Scientist: A leucine on a helix of our target, a NUDIX hydrolase from Alphaproteobacteria, sits where both helices of a 67-residue minibinder meet the surface.

The target sequence is: MLTGPLSHNLMAERVRKLFGTEPCRLQVAALPWRLGTEGQLEIMLITSRDTGRWVLPKGWPEAREPLCRAAAREAGEEAGLQGRVCHFEAGRYFYAKALASGQQVPCEVLVFPLKVEEIADKWKEKHERQRRWVTPEEAADMVQEQDLRRIIVYFSHNAEQFAA

The starting binder is: SEEVERKRRELQLDKEEFQRLLAVFKAMSKAKLKNAPPSKQEAEAKRLDDIGKEFYEEFREDLRELE

Modelled complex:
């Protein structure tokens, strides 16, 4: 849960009103993090295959798959990462996903911190995506969604509670 | 101050993001209800418009409080 004066006006809460009783399309994302060689907190972002914008590794959970495990699996496939995924979410956000048809649909994304322990030199989507370690401040400026920016900031001030 | 300007920028970005998502919901609702009775179409359109108006009033109040 985000904290601070603006956390009570989260876009996710406002967007949920738009759904009414409709089911929401659900994705999961990993928030990959590490301590750099000087002890500084770093977060990994990757480029979207479609737009080239900086995003978290994310995708659809599989049937009966725990959501935090789905986030870790997507981090492995999209960014070549292995590590310890937190079992509870750091937050959630909404975005408008463009389908191949050009139609847009709203998606809810649950974000699970992942303490990175191994980084592969070869991975499934290596040739389709760039990956970059950045500071949390840089990451917050690079992502598009406002609630995702807030999740990154909240995580950066509370990282120890997500270190399993 | 720099903090006020940063908060104002965040509010403006929230507004733009909400506007984009609201437009997506309106388009989706229109397509879903195209064969529904007109009263149902009008009720859903009003619901979405009311949510938008509520958001804009909150946005204006938040912006005013910064200044």
């Amino acid at each position: 849960m985000l904290t601070g004066p603006l956390s009570h006006n989260l876009m996710a809460e406002r967007v949920r009103k738009l759904f009414g009783t409709e089911p929401c399309r659900l994705q999961v994302a990993a928030l990959p993090w590490r301590l750099g060689t000087e002890g500084q907190l770093e977060i990994m972002l990757i480029t979207s295959r479609d737009t080239g914008r900086w995003v978290l590794p994310k995708g659809w959970p599989e049937a009966r798959e725990p959501l935090c495990r789905a986030a870790a699996r997507e981090a492995g496939e999209e960014a070549g990462l292995q590590g310890r995924v937190c079992h509870f979410e750091a937050g959630r956000y909404f975005y408008a996903k463009a389908l191949a048809s050009g139609q847009q649909v709203p998606c809810e994304v649950l974000v699970f911190p992942l303490k990175v322990e191994e980084i592969a030199d070869k991975w499934k989507e290596k040739h389709e995506r760039q990956r970059r370690w950045v500071t949390p401040e840089e990451a917050a400026d690079m992502v598009q969604e406002q609630d995702l920016r807030r999740i990154i900031v909240y995580f950066s001030h509370n990282a120890e509670q997500f270190a399993a | 101050s720099e903090e006020v300007e940063r908060k104002r920028r965040e509010l403006q970005l929230d507004k733009e993001e909400f506007q984009r998502l609201l437009a997506v919901f309106k388009a989706m609702s229109k397509a879903k209800l195209k064969n529904a009775p007109p009263s149902k179409q009008e009720a859903e359109a009003k619901r979405l418009d009311d949510i938008g108006k509520e958001f804009y009033e909150e946005f204006r109040e938040d912006l005013r409080e910064l200044e």

Colleague: Every structure and binding outcome here is a computational estimate, and none has been measured. Each variant of the binder is built on and compared with the reference, meaning the best design so far.

Scientist: What happens with phenylalanine 18 to glutamate? In the binder's first helix, that ring rests against target Met11, Arg14 and Leu18, the leucine I mentioned.

Colleague: It is predicted to destabilize the complex severely, and the variant has no reliable placement on the target. The likely problem is that a ring covering nonpolar surface gives way to a carboxylate, which is costly to remove from water even with an arginine nearby.

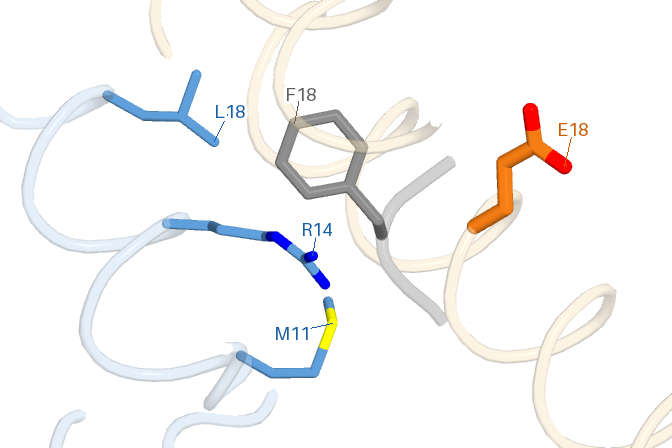
Phenylalanine 18 to glutamate is laid onto the earlier pose, with the old side chain gray, the new one orange, and target Met11, Arg14 and Leu18 blue. In every panel, a dashed line is a polar contact in that particular model; a bond that most other predictions lack is treated as absent in the text.

Scientist: In the second helix, binder Arg47 hydrogen-bonds to the backbone of target Lys17 and Leu18. What about arginine 47 to threonine?

Colleague: That is computed to be highly unfavorable, and the binding geometry becomes uncertain. Backbone carbonyls near the end of a helix are good partners for arginine, and threonine is probably too short to reach them.

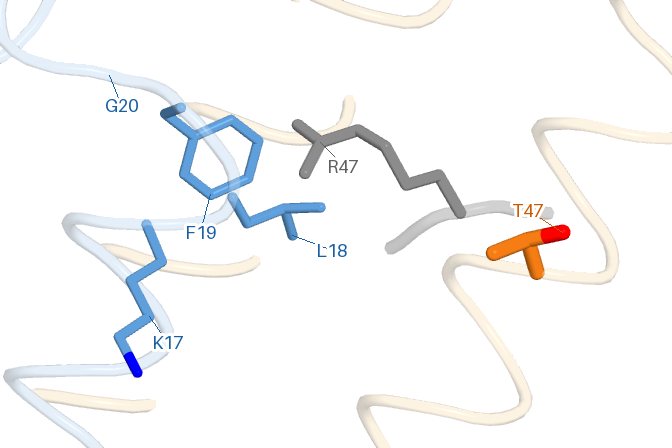
Arginine 47 to threonine is shown beside target Lys17, Leu18, Phe19 and Gly20.

Scientist: Suppose we pair valine 24 to aspartate with isoleucine 51 to valine. Binder Val24 touches target Gln104 and Val105, while binder Ile51 lies against target Lys17 and Leu18.

Colleague: The variant performs about the same in silico, so the reference stays. Binder Val51 keeps the same partners, but Asp24 only grazes target Gln104. Some packing on the target's strands disappears, perhaps offset by gains such as a salt bridge from binder Glu10 to target Arg149.

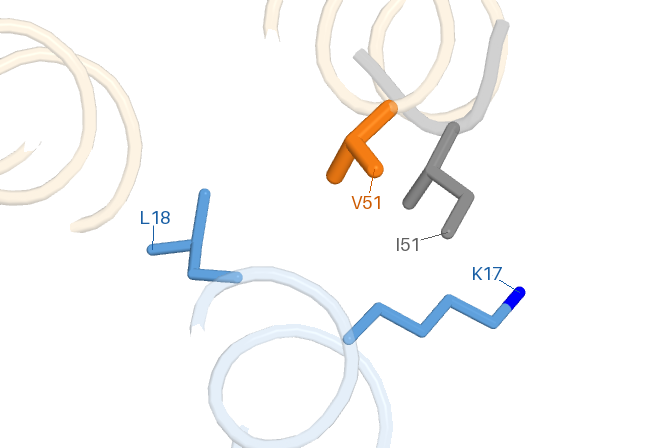
Isoleucine 51 to valine is shown with target Lys17 and Leu18.

Scientist: And aspartate 14 to threonine with glutamate 58 to tyrosine? The aspartate touches target Met11 and pairs with target Arg150, and the glutamate pairs with target Arg14.

Colleague: Together they underperform in silico. No dependable pose emerges. Removing acidic partners for the target's arginines is a plausible cause, though neither substitution can be blamed individually.

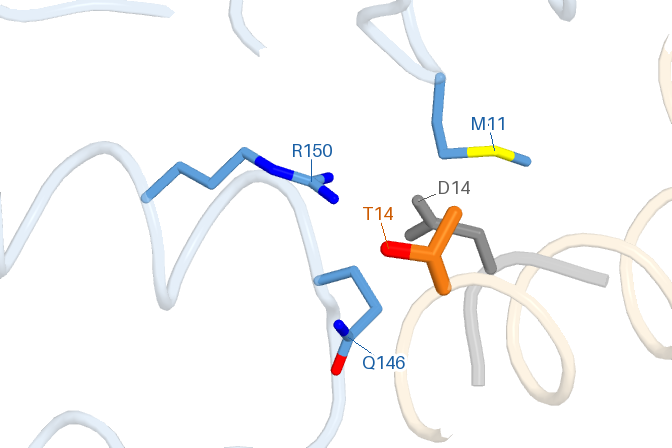
Aspartate 14 to threonine is laid onto the earlier pose near target Met11, Gln146 and Arg150.

Scientist: Back at the binder arginine that holds the backbone of target Lys17 and Leu18, how does arginine 47 to glutamine fare?

Colleague: It is predicted to destabilize the complex greatly, again leaving the pose unresolved. Glutamine can donate hydrogen bonds, as threonine can, so polarity alone seems insufficient. Arginine's reach and positive charge probably matter.

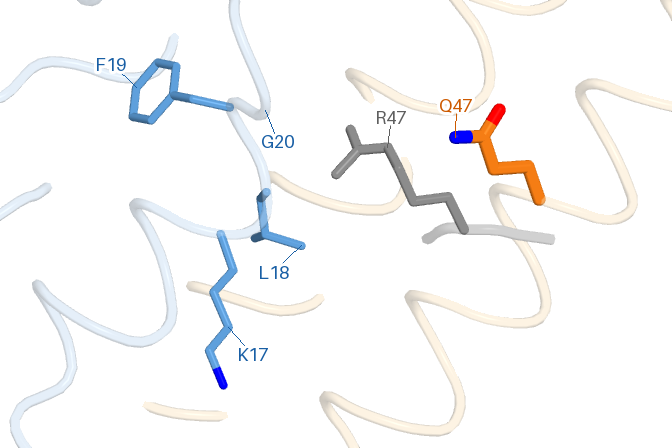
Arginine 47 to glutamine is laid onto the earlier pose beside target Lys17, Leu18, Phe19 and Gly20.

Scientist: What about leucine 13 to alanine plus phenylalanine 59 to isoleucine? The leucine touches target Gln146, and the phenylalanine has no consistent target contact.

Colleague: This variant outperforms the starting design in silico and becomes the reference, carrying both substitutions forward. Binder Ala13 still touches target Gln146, and binder Ile59 has no steady partner. Elsewhere, binder Glu17 and Phe55 gain contact with target Met11, and binder Phe18 with target Val15. The helices may settle differently, but contacts at the substituted positions don't explain the gain.

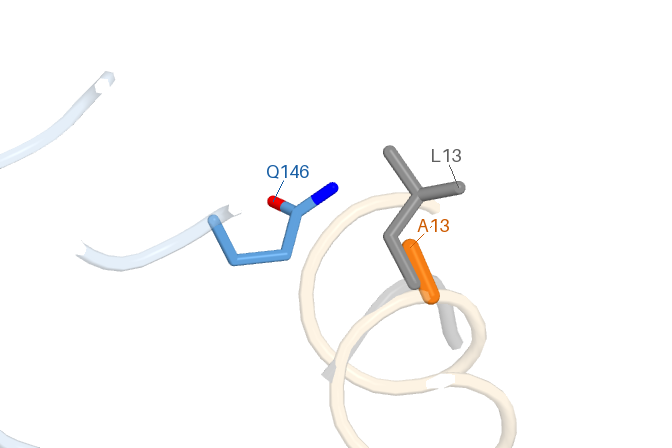
Leucine 13 to alanine is shown next to target Gln146.

Scientist: Binder Leu21 sits against target Tyr95 and Ala96. What does leucine 21 to phenylalanine do?

Colleague: It is computed to be favorable and joins the reference. The ring keeps those partners and also reaches target Val15, Phe94 and Pro106, although some neighboring contacts are lost. It appears to fill a hydrophobic pocket between the target's helix and strands that leucine only partly occupies.

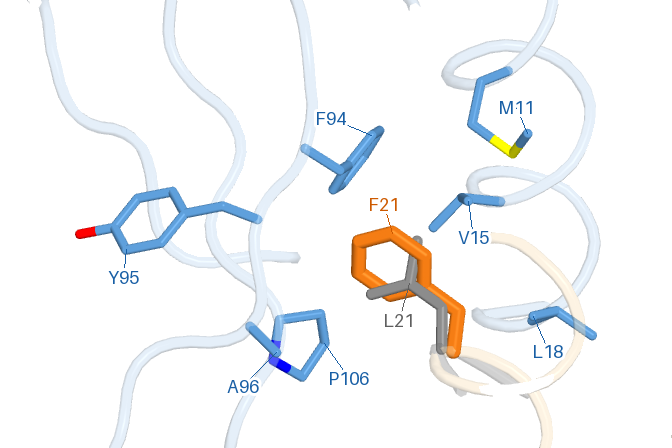
Leucine 21 to phenylalanine is shown among target Val15, Phe94, Tyr95, Ala96 and Pro106.

Scientist: Consider glutamate 10 to tryptophan, glutamate 17 to aspartate and phenylalanine 25 to valine together. Binder Glu10 brushes target Gln146. Binder Glu17 touches target Met11 and Gln146, hydrogen-bonding to the latter's backbone, and binder Phe25 covers target Val15, Leu18, Phe19 and Pro106.

Colleague: The combination underperforms badly in silico. The tryptophan finds target Arg149, but the aspartate loses the backbone bond, and the valine retains only target Leu18 and Phe19. Shortening those well-placed side chains probably outweighs the new contact, though the effects aren't separated.

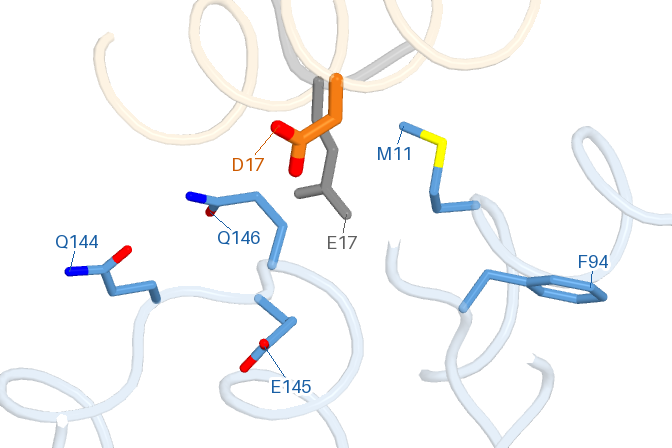
Glutamate 17 to aspartate is shown with target Met11, Phe94, Gln144, Glu145 and Gln146.

Scientist: How about phenylalanine 18 to aspartate with valine 24 to tryptophan? The ring lies on target Met11, Arg14 and Leu18, and the valine on target Gln104.

Colleague: The pair is predicted to destabilize the complex sharply, with no trustworthy pose to inspect. That fits the earlier result with an acid at binder position 18, although the bulky tryptophan may contribute.

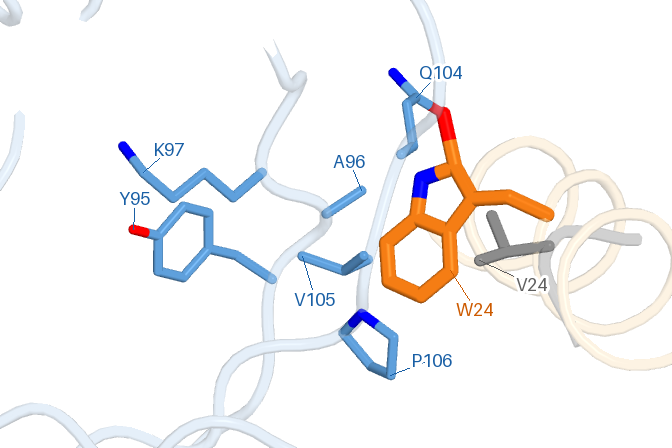
Valine 24 to tryptophan is shown near target Tyr95, Ala96, Lys97, Gln104, Val105 and Pro106.

Scientist: What follows from isoleucine 51 to tyrosine, where the binder meets target Lys17 and Leu18?

Colleague: It is computed to be strongly unfavorable. Tyrosine keeps those partners, touches target Arg14 and even hydrogen-bonds to its backbone, yet binder Leu48 loses contact with target Leu18. Since valine seemed tolerated here, the large ring may disturb the surrounding fit. Extra contacts don't guarantee a better prediction.

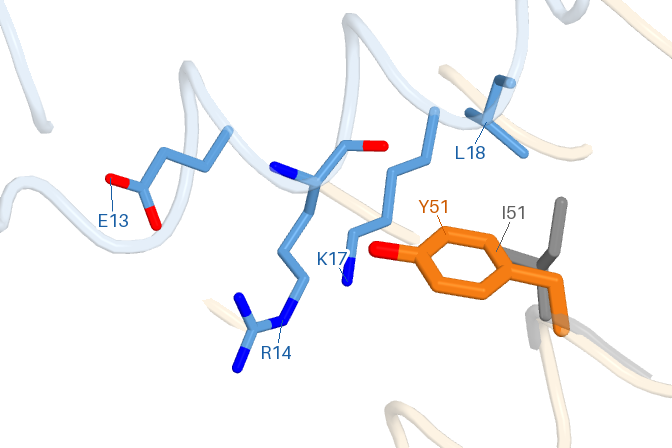
Isoleucine 51 to tyrosine is shown beside target Glu13, Arg14, Lys17 and Leu18.

Scientist: Take phenylalanine 21 to tryptophan, lysine 32 to arginine and phenylalanine 55 to valine. Binder Phe21 occupies the pocket between helix and strands, Lys32 pairs with target Glu22, and binder Phe55 touches target Arg14.

Colleague: This set is predicted to stabilize the complex, and all three enter the reference. The tryptophan adds target Met11 to the pocket contacts. The arginine keeps the salt bridge and hydrogen-bonds to target Thr21, while the valine still touches target Arg14. Binder Glu10 also gains a salt bridge to target Arg150. Fuller packing and added polar bonds could both help, so no single substitution gets the credit.

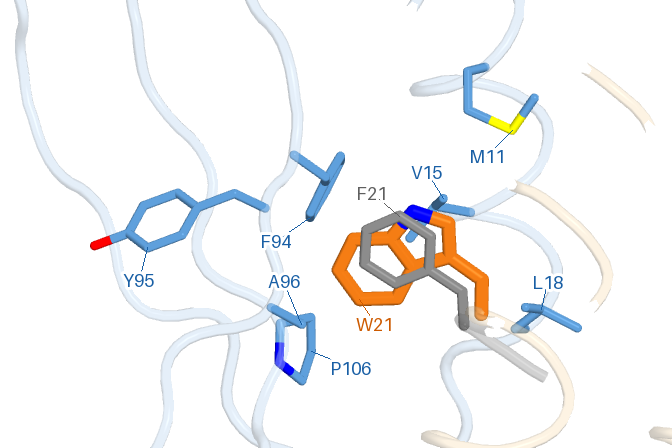
Phenylalanine 21 to tryptophan is shown among target Met11, Val15, Phe94, Tyr95, Ala96 and Pro106.

Scientist: And glutamate 17 to leucine with methionine 28 to asparagine? The glutamate engages target Met11 and Gln146, and the methionine lies against target Glu22, Val105 and Pro106.

Colleague: The computed effect is roughly neutral, and neither is kept. Leucine preserves the packing without the backbone bond, while asparagine trades methionine's packing for a hydrogen bond to the backbone of target Gln104. Gains and losses may cancel.

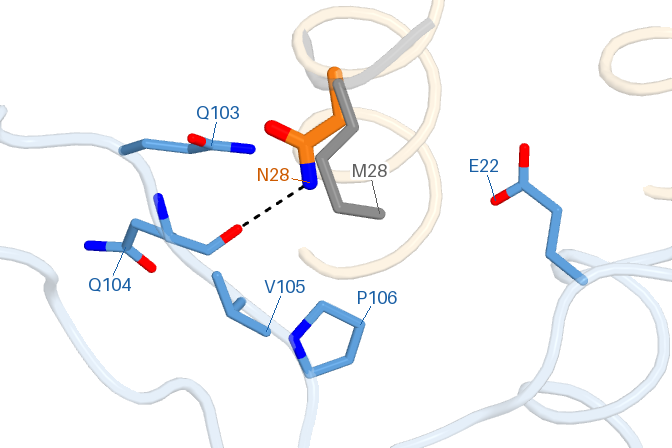
Methionine 28 to asparagine is shown with target Glu22, Gln103, Gln104, Val105 and Pro106.

Scientist: What about methionine 28 to tyrosine alone, against that same patch of target Glu22, Val105 and Pro106?

Colleague: It underperforms the reference in silico. Of those target residues, tyrosine keeps only Val105. A rigid ring may follow this surface less well than flexible methionine, and it lacks the backbone bond that asparagine makes.

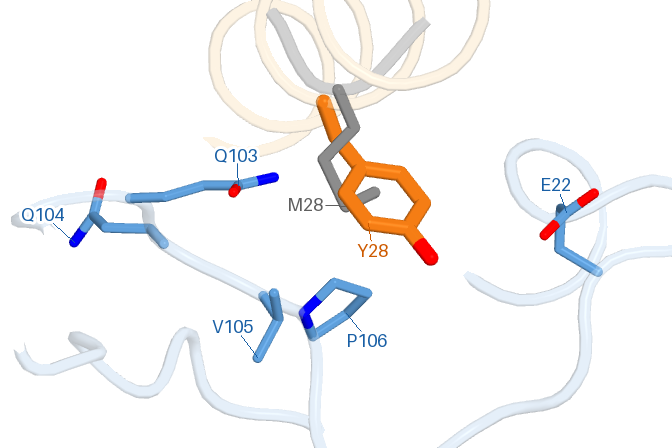
Methionine 28 to tyrosine is shown with target Glu22, Gln103, Gln104, Val105 and Pro106.

Scientist: Suppose we combine glutamate 17 to asparagine, arginine 47 to leucine and isoleucine 59 to glutamine. The glutamate meets target Met11 and Gln146. In this reference, the arginine bonds to the backbone of target Lys17, Leu18 and Phe19, and the isoleucine touches target Arg14.

Colleague: That is computed to be very unfavorable. Asparagine keeps only target Met11, leucine makes no lasting contact, and glutamine just skims target Arg14. Losing the arginine's bonds is a likely contributor, given the single substitutions there, and new salt bridges elsewhere apparently cannot compensate.

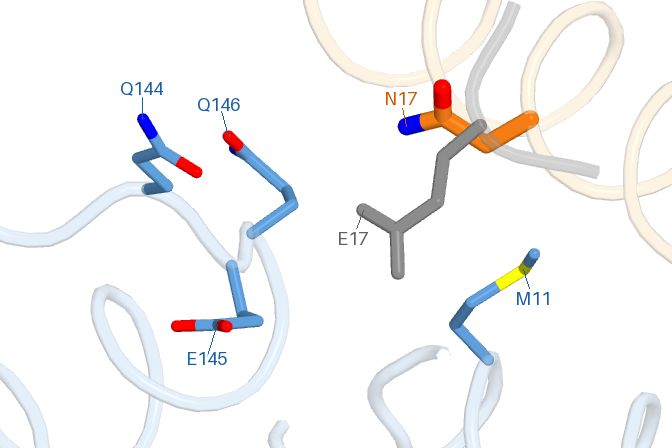
Glutamate 17 to asparagine is shown near target Met11, Gln144, Glu145 and Gln146.

Scientist: Binder Trp21 spans target Met11, Val15, Phe94, Tyr95, Ala96 and Pro106. What happens with tryptophan 21 to leucine?

Colleague: Restoring leucine is predicted to destabilize the complex markedly. Its contacts shrink to target Tyr95 and Ala96. Because this substitution stands alone, it supports the inference that the pocket prefers a large aromatic side chain.

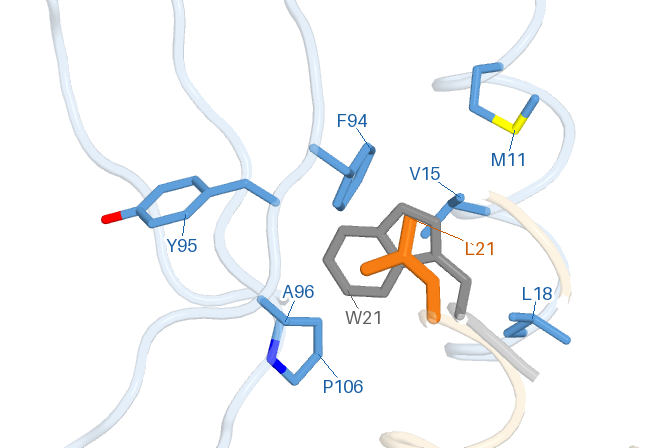
Tryptophan 21 to leucine is shown among target Met11, Val15, Phe94, Tyr95, Ala96 and Pro106.

Scientist: How does glutamate 17 to leucine fare alongside isoleucine 59 to glutamate? The former position touches target Met11 and Gln146, the latter target Arg14.

Colleague: In silico, the variant underperforms by a wide margin. Leucine again keeps the packing but loses the backbone bond. Binder Glu59 hardly reaches target Arg14, and binder Glu10 loses its salt bridge to target Arg150. The same leucine appears in a neutral variant, so suspicion falls on the new glutamate, though nothing isolates it.

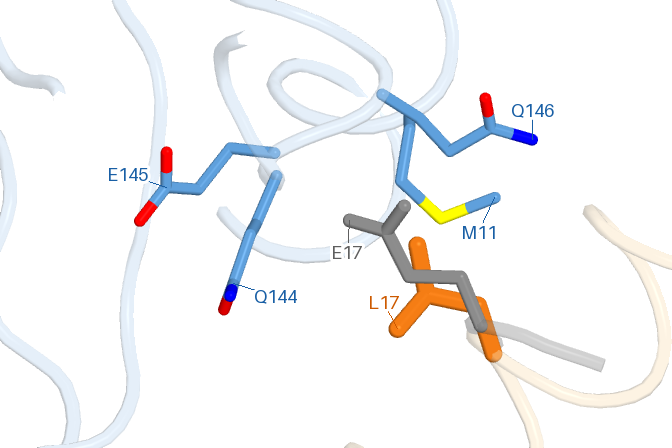
Glutamate 17 to leucine is shown near target Met11, Gln144, Glu145 and Gln146.

Scientist: Which design comes out best overall?

Colleague: The reference carrying Ala13, Trp21, Arg32, Val55 and Ile59. It far outperforms the start in silico, and its interface is predicted with confidence.

Its sequence is: SEEVERKRRELQADKEEFQRWLAVFKAMSKARLKNAPPSKQEAEAKRLDDIGKEVYEEIREDLRELE

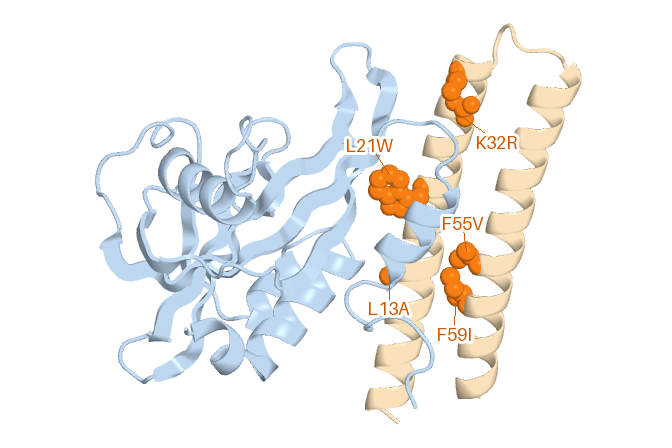
The whole final complex has the target in pale blue and the binder in pale orange, with side chains that differ from the start as orange spheres.

Scientist: So what does this target want from a binder?

Colleague: The predictions favor an aromatic core on the binder's first helix. A large ring at position 21 bridges the target's helix and strands, while binder Phe18 and Phe25 cover the surface around target Leu18. On the second helix, they favor arginine at 47 to reach the target backbone, and a modest aliphatic side chain at 51.

Around that core, the favored design sets acids at binder positions 10, 14 and 58 against target Arg150 and Arg14. Binder Glu17 bonds to the backbone of target Gln146, and binder Arg32 pairs with target Glu22, though these polar contributions aren't tested individually. The predictions argue against an acid at binder position 18, a shorter neutral residue at 47, leucine at 21, and tyrosine at 28 or 51.